The target is a TetR family transcriptional regulator from Actinomycetota: MSAGRPAAGRPPAGRRRPRGAVRDGLIAAGLELARTGGPDAVVLREATRIVGVVPNAAYRHFADRDELLAAVCAAAMGELGDRMAADVARVPGERGDPTAARHRLGAIGAAYLHFAHEEPGLFATAFALPQQHPYSATGDGDDTSGPDRSPLGQLRTALDELVDAGVLDPRRRDGIEYPIWSAVHGMAVLTGKGPLRDVPGSDRRRLEALTLAFISDCLT

The starting design is a 66-residue minibinder: KTQIEYVIEAFASEAKDMLDFMEYEVANADDDDGNGSGMTEEDVRDYLEFADRMLRSMRRYAKALQ

Backbone model:
Amino acid sequence: MSAGRPAAGRPPAGRRRPRGAVRDGLIAAGLELARTGGPDAVVLREATRIVGVVPNAAYRHFADRDELLAAVCAAAMGELGDRMAADVARVPGERGDPTAARHRLGAIGAAYLHFAHEEPGLFATAFALPQQHPYSATGDGDDTSGPDRSPLGQLRTALDELVDAGVLDPRRRDGIEYPIWSAVHGMAVLTGKGPLRDVPGSDRRRLEALTLAFISDCLT
Amino acid sequence: KTQIEYVIEAFASEAKDMLDFMEYEVANADDDDGNGSGMTEEDVRDYLEFADRMLRSMRRYAKALQ
């Protein structure tokens, strides 16, 4: 087998790219476009320019802009989910400890609000297609379900922990992820493009903390 | 309008939209179609109880600021 003669600092030139690398590159480029310009900035021609492929190469992966946008929306939701998972993992305390369980729920809400504030383009993109929830964890990766890393799945996991810890009555568990989501999303919209968008950062943080406290107090 | 009044209104608005979604899901609770969420009337009841607790808590806080 003849290895190619690679340029310094580049991998050997056997196959130009692994199968799927162009598709993944287009999605990553779309995410970067969305980061600065929101969902409207996600267009095929710009994504191909960023990746370094001719525009015709994109149509082998995405029939049109809407297919690319759907994949980018799912990826933006995935970034939110990744941030939630990281923040939850940093909460100290054993499973079953009521204080730790409450803090993990709080970390999910705080990660949501921080993402909306720090990445408004990606936040807008994650929710640009509300009839689709492309990032719902559908994976039984290895035939055993790993943790559902979608934002909604992580919220559900945290509420189940609160039941196990004795904080949340199991008869009240089902359905409450939705009013919790409503409260956090409403806060995100208010301070994003809503009427509180220009309040001082200290006011925003105080209202976010109040919103999370209302949720926590209502668990019992 | 105060900051907390905006928060109450935003929650109420989002909660109404979510309730409309949940009621649609209950009306279309055919899990065999693969599009159903598994939403039940008990889920809607639990939603409403929690949302009402939230609104009461927020309104008490707002009154205490006056």

The site is mostly helical. It offers nonpolar side chains, including Tyr178, Pro179, Leu190, Leu207 and Phe214, the small residues Ser182, Ala183 and Gly186, and charges at Arg172, Asp174, Asp203, Arg206 and Asp217. The binder lays two helices across it. All structures and binding changes here are computed from modelled interfaces, not measured. Each step edits the best design so far, called the reference.

Problem: Step 1 makes M18L and M54F. The binder's Met18 rests on the target's Tyr178 and Trp181, and Met54 on its Phe214, Ile215 and Cys218. Is predicted binding worse or better?

Solution: Far worse, and no reliable bound arrangement emerges. Flexible methionine may fit where a branched or rigid side chain cannot, though either edit could be responsible.

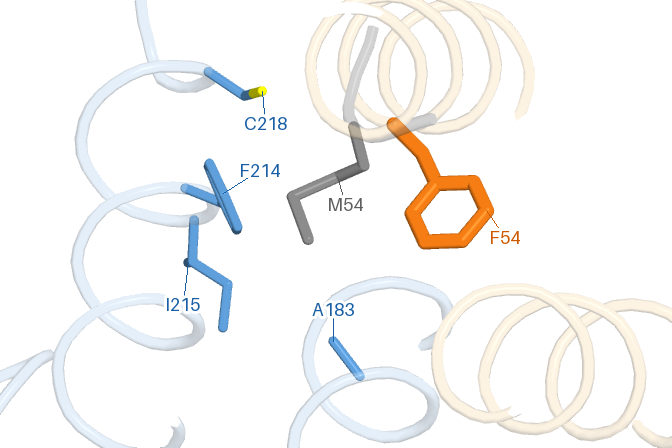
M54F is overlaid on the reference pose near target Phe214, Ile215 and Cys218, with the old side chain gray, the new orange and target residues blue. Only one of the repeated predictions is pictured each time, with dashes for its possible hydrogen bonds; only those that persist from model to model count as bonds in the text.

Problem: Step 2 makes Q3Y and E14T. The binder's Gln3 hydrogen-bonds to target Asp203 and Arg206, while Glu14 lies against target Ser182 and Gly186. Should this variant bind less or more avidly than the reference?

Solution: Far less avidly, by prediction. Tyr3 keeps the Asp203 bond and adds target Leu196 and Val199, but loses Arg206. Thr14 trades Gly186 for target His185, and binder Val7 leaves target Leu207. The shorter, branched threonine may seat the first helix poorly, but its effect is not isolated.

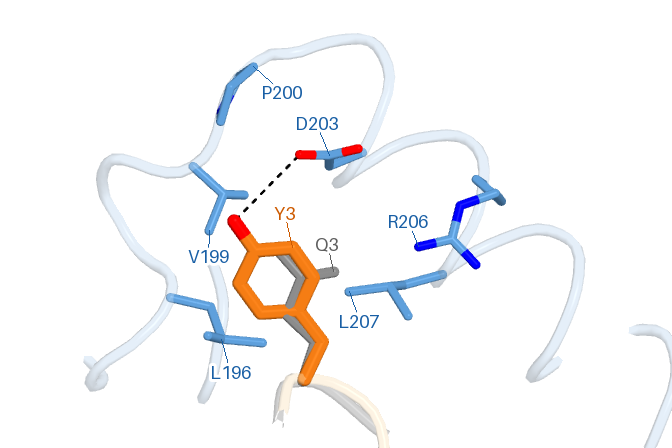
Q3Y is shown with target Leu196, Val199, Asp203 and Arg206.

Problem: Step 3 makes F21I and R53E. The binder's Phe21 has no consistent partner, while Arg53 sits near the target's like-charged Arg172 and bonds to its backbone at Cys218 and Thr220. Does predicted binding improve?

Solution: No, it is on a par, so the reference stays. Glu53 forms a salt bridge with Arg172, and Ile21 grazes target His133. The better charge pairing may merely repay the lost backbone bonds.

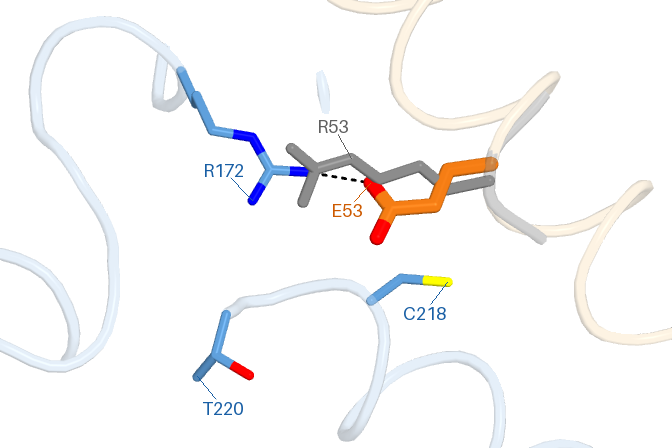
R53E is shown with target Arg172, Cys218 and Thr220.

Problem: Step 4 makes F11E and Y47W. The binder's Phe11 covers target Ser182 and Ala183, and Tyr47 meets target Tyr178 and Pro179. Is modelled binding lower or higher afterward?

Solution: Much lower, and the binder cannot be placed with confidence. Burying a charge where a phenyl ring lay is probably costly, and the larger tryptophan may add crowding.

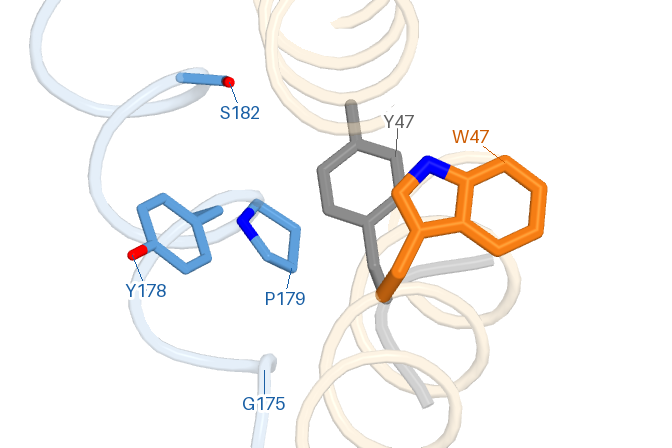
Y47W is overlaid on the reference pose beside target Tyr178 and Pro179.

Problem: Step 5 makes F11Y and E14T, changing two binder residues that share the target's Ser182. Is predicted binding worse or better?

Solution: Worse. Tyr11 still covers target Ser182 and Ala183, whereas Thr14 keeps Ser182 but loses Gly186. Both threonine variants lose that contact, which suggests reach matters at position 14, although the tyrosine hydroxyl could also carry a cost.

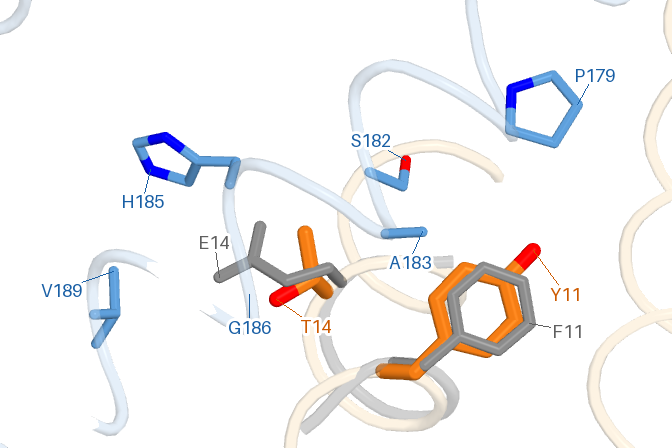
E14T and F11Y are shown with target Ser182, Ala183 and Gly186.

Problem: Step 6 makes E14Q and A15Y. The binder's Glu14 lies on target Ser182 and Gly186, and Ala15 only brushes Ser182. Would you expect less or more avid binding?

Solution: The prediction is far less avid binding, with no dependable complex to inspect. Glutamine nearly preserves glutamate's shape, so the lost charge or the bulk of tyrosine next door may be responsible.

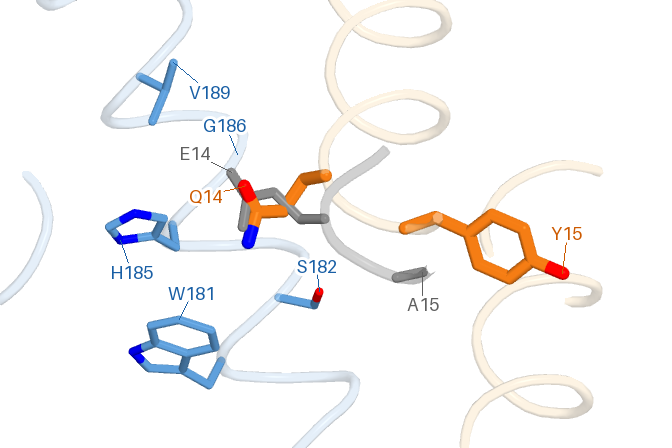
E14Q and A15Y are shown with target Trp181, Ser182 and His185.

Problem: Step 7 makes I4M and F11G. The binder's Ile4 touches target Phe214, and Phe11 covers target Ser182 and Ala183. Can you tell whether computed binding improves?

Solution: No, it declines sharply, and the binder's placement is uncertain. Glycine removes the ring's packing and tends to loosen helices, a plausible cause that cannot be separated from I4M.

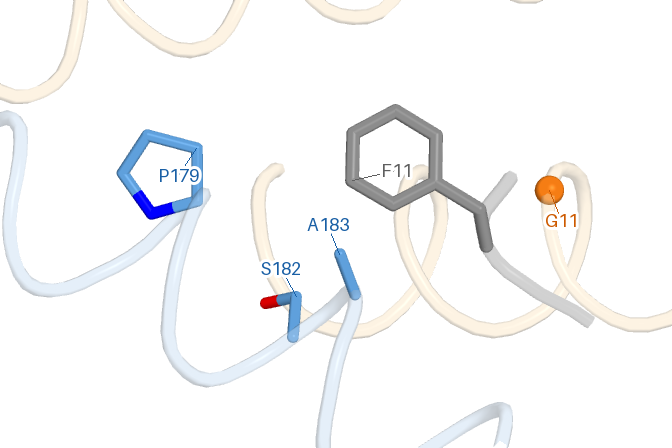
F11G is overlaid on the reference pose near target Pro179, Ser182 and Ala183.

Problem: Step 8 makes M18Y and F50L. The binder's Met18 meets target Tyr178 and Trp181, while Phe50 nestles among target Ile176, Pro179, Ile180, Cys218 and Leu219. Is predicted binding lower or higher?

Solution: Far lower, with no convincing bound structure. Leucine may underfill the nonpolar hollow around position 50, and tyrosine may be too rigid at 18.

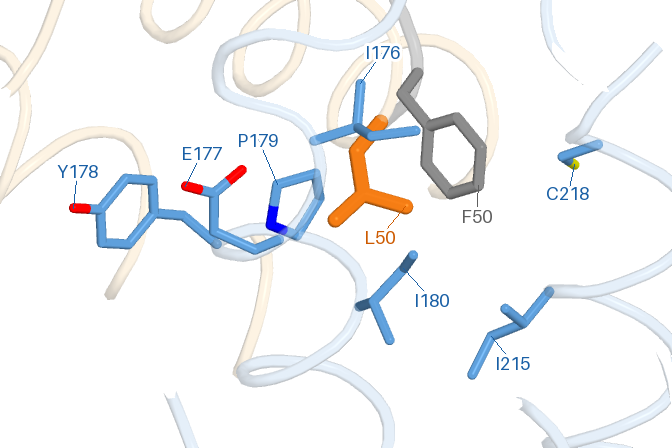
F50L is overlaid on the reference pose among target Ile176, Pro179, Ile180 and Cys218.

Problem: Step 9 makes Q3T and E14K. The binder's Gln3 bonds to target Asp203 and Arg206, and Glu14 rests on target Ser182 and Gly186. Should this variant bind less or more avidly?

Solution: Far less avidly, as modelled, and its contacts cannot be read reliably. Reversing the charge at 14 may be unfavorable, and threonine probably cannot reach glutamine's partners.

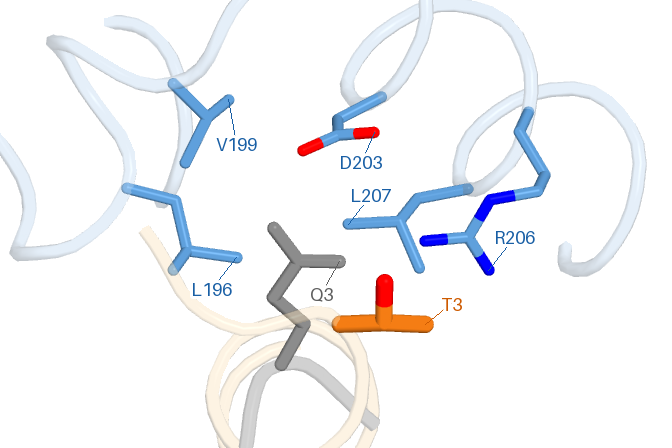
Q3T is overlaid on the reference pose near target Asp203, Arg206 and Leu207.

Problem: Step 10 makes V7F and M39W. The binder's Val7 sits against target Leu190 and Leu207, and its loop residue Met39 against target Tyr178. Does predicted binding improve on the reference?

Solution: No, it falls steeply, leaving no trustworthy arrangement. Both edits add bulk, and either ring might hold the binder away from the target.

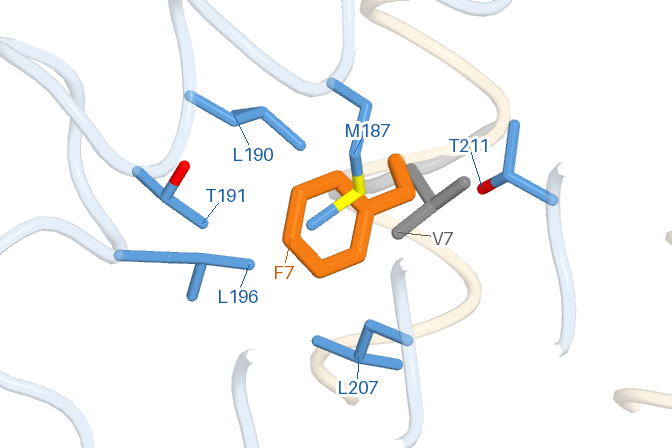
V7F is overlaid on the reference pose among target Met187, Leu190 and Leu207.

Problem: Step 11 makes D46G and S57K in the binder's second helix. Asp46 lies against target Asp174, and Ser57 scarcely reaches target Phe214. Is computed binding lower or higher?

Solution: Much higher, and both edits enter the reference. Lys57 stretches along target Phe214, Asp217 and Cys218, while Gly46 only skims target Asp174 and Ile176. Lysine plausibly supplies both packing and a complementary charge, and removing Asp46 may ease repulsion, although binder Glu42 now approaches Asp174. Neither edit can take sole credit.

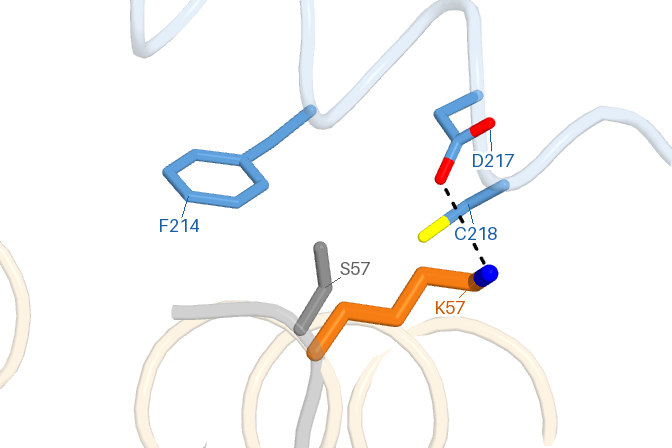
S57K is shown with target Phe214, Asp217 and Cys218.

Problem: Step 12 makes Y47H and L65Q. In this reference, binder Tyr47 meets target Tyr178 and Pro179 and hydrogen-bonds to Ser182, while binder Leu65 has no regular target partner. Is predicted binding worse or better?

Solution: Better, and both edits are carried forward. His47 keeps the packing without the hydrogen bond, Gln65 remains unengaged, and binder Val7 gains target Met187. A smaller ring may let the helices settle, or glutamine may suit an exposed position; the contacts do not decide.

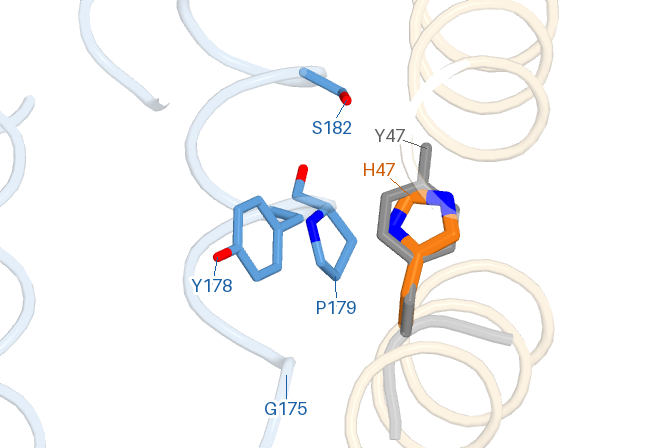
Y47H is shown with target Tyr178, Pro179 and Ser182.

Problem: Step 13 makes A15H and F50Y. The binder's Ala15 brushes target Ser182, and Phe50 occupies the hollow around target Ile176, Pro179 and Ile180. Would you expect less or more avid binding?

Solution: Far less avid in the prediction, which yields no secure placement. A hydroxyl may be unwelcome in that nonpolar hollow, and position 15 may lack room for a ring.

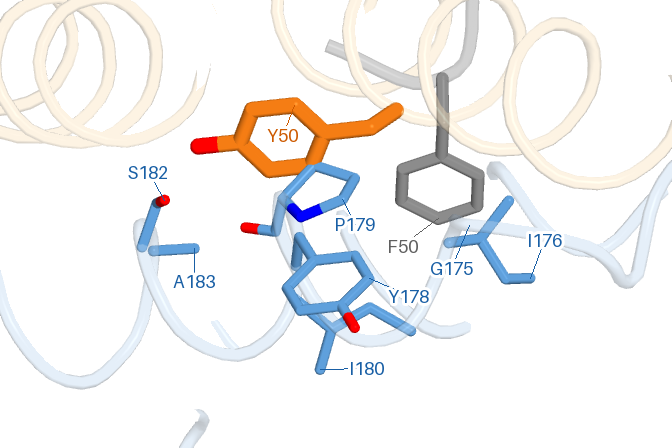
F50Y is overlaid on the reference pose near target Ile176, Pro179 and Ile180.

Problem: Step 14 makes Q3F and D43A. The binder's Gln3 bonds to target Asp203 and Arg206, while Asp43 bonds to the target backbone at Gly175, near the like-charged Asp174. Does modelled binding improve?

Solution: No, it is about level, and neither edit is kept. Phe3 lies against target Leu196, Val199, Asp203 and Leu207, and Ala43 makes only glancing contact. Added packing and reduced repulsion may offset the lost hydrogen bonds.

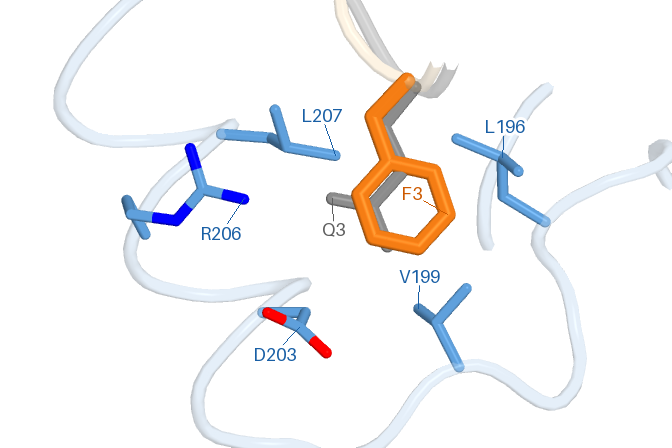
Q3F is shown with target Leu196, Val199, Asp203 and Leu207.

Problem: Step 15 makes F21Y and E49M. The binder's Phe21 now rests on target Tyr135, and Glu49 forms a salt bridge with target Arg172. Is predicted binding lower or higher?

Solution: Neither; it is essentially the same, and the reference stands. Tyr21 shifts to target His133, and Met49 has no lasting contact. The salt bridge may contribute little, unless the tyrosine compensates for its loss.

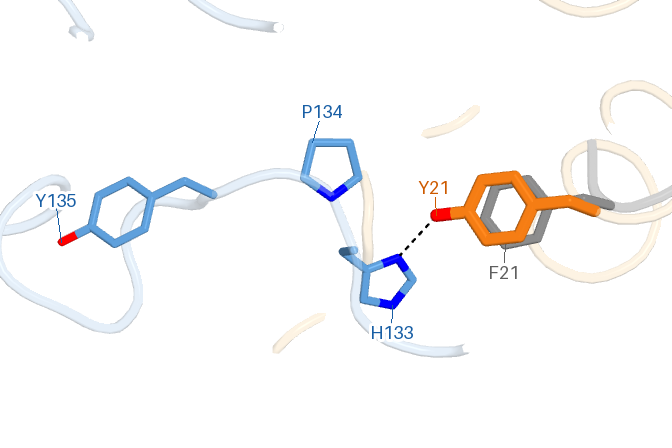
F21Y is shown with target His133, Pro134 and Tyr135.

The best design overall carries D46G, Y47H, S57K and L65Q, and is predicted to bind far better than the start: KTQIEYVIEAFASEAKDMLDFMEYEVANADDDDGNGSGMTEEDVRGHLEFADRMLRKMRRYAKAQQ

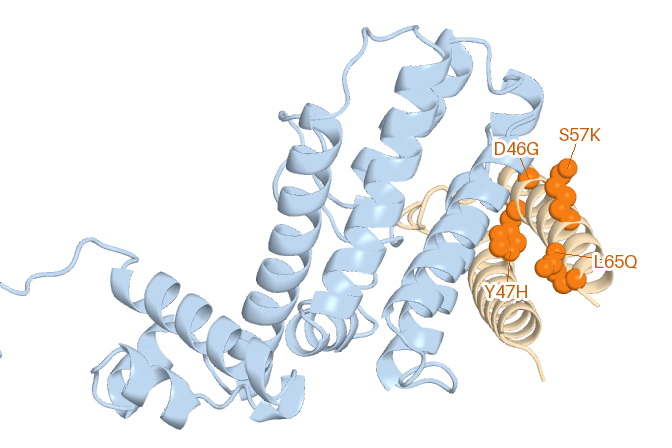
The final complex shows the target in pale blue and the binder in pale orange, with side chains that differ from the start as orange spheres.

What does this target want from a binder? Because the edits come in pairs, lessons about single positions are inferences. On the binder's first helix, the predictions favor compact Val7 and Ala10 against target Leu190, a phenyl ring at 11 over target Ser182 and Ala183, glutamate at 14, a small residue at 15 and flexible methionine at 18.

On the second helix, they favor Phe50 in the nonpolar hollow and Met54 against target Phe214. They also favor Lys57, which forms a salt bridge with target Asp217 in the final model, together with removal of the acid at 46, and His47 together with Gln65.

Binder positions 3, 21, 43, 49 and 53 appear more tolerant, and a new salt bridge does not guarantee a predicted gain. The predictions argue against replacing Glu14, stripping the ring from 11, shrinking Phe50 or making it polar, and putting large rings where small or flexible side chains already fit.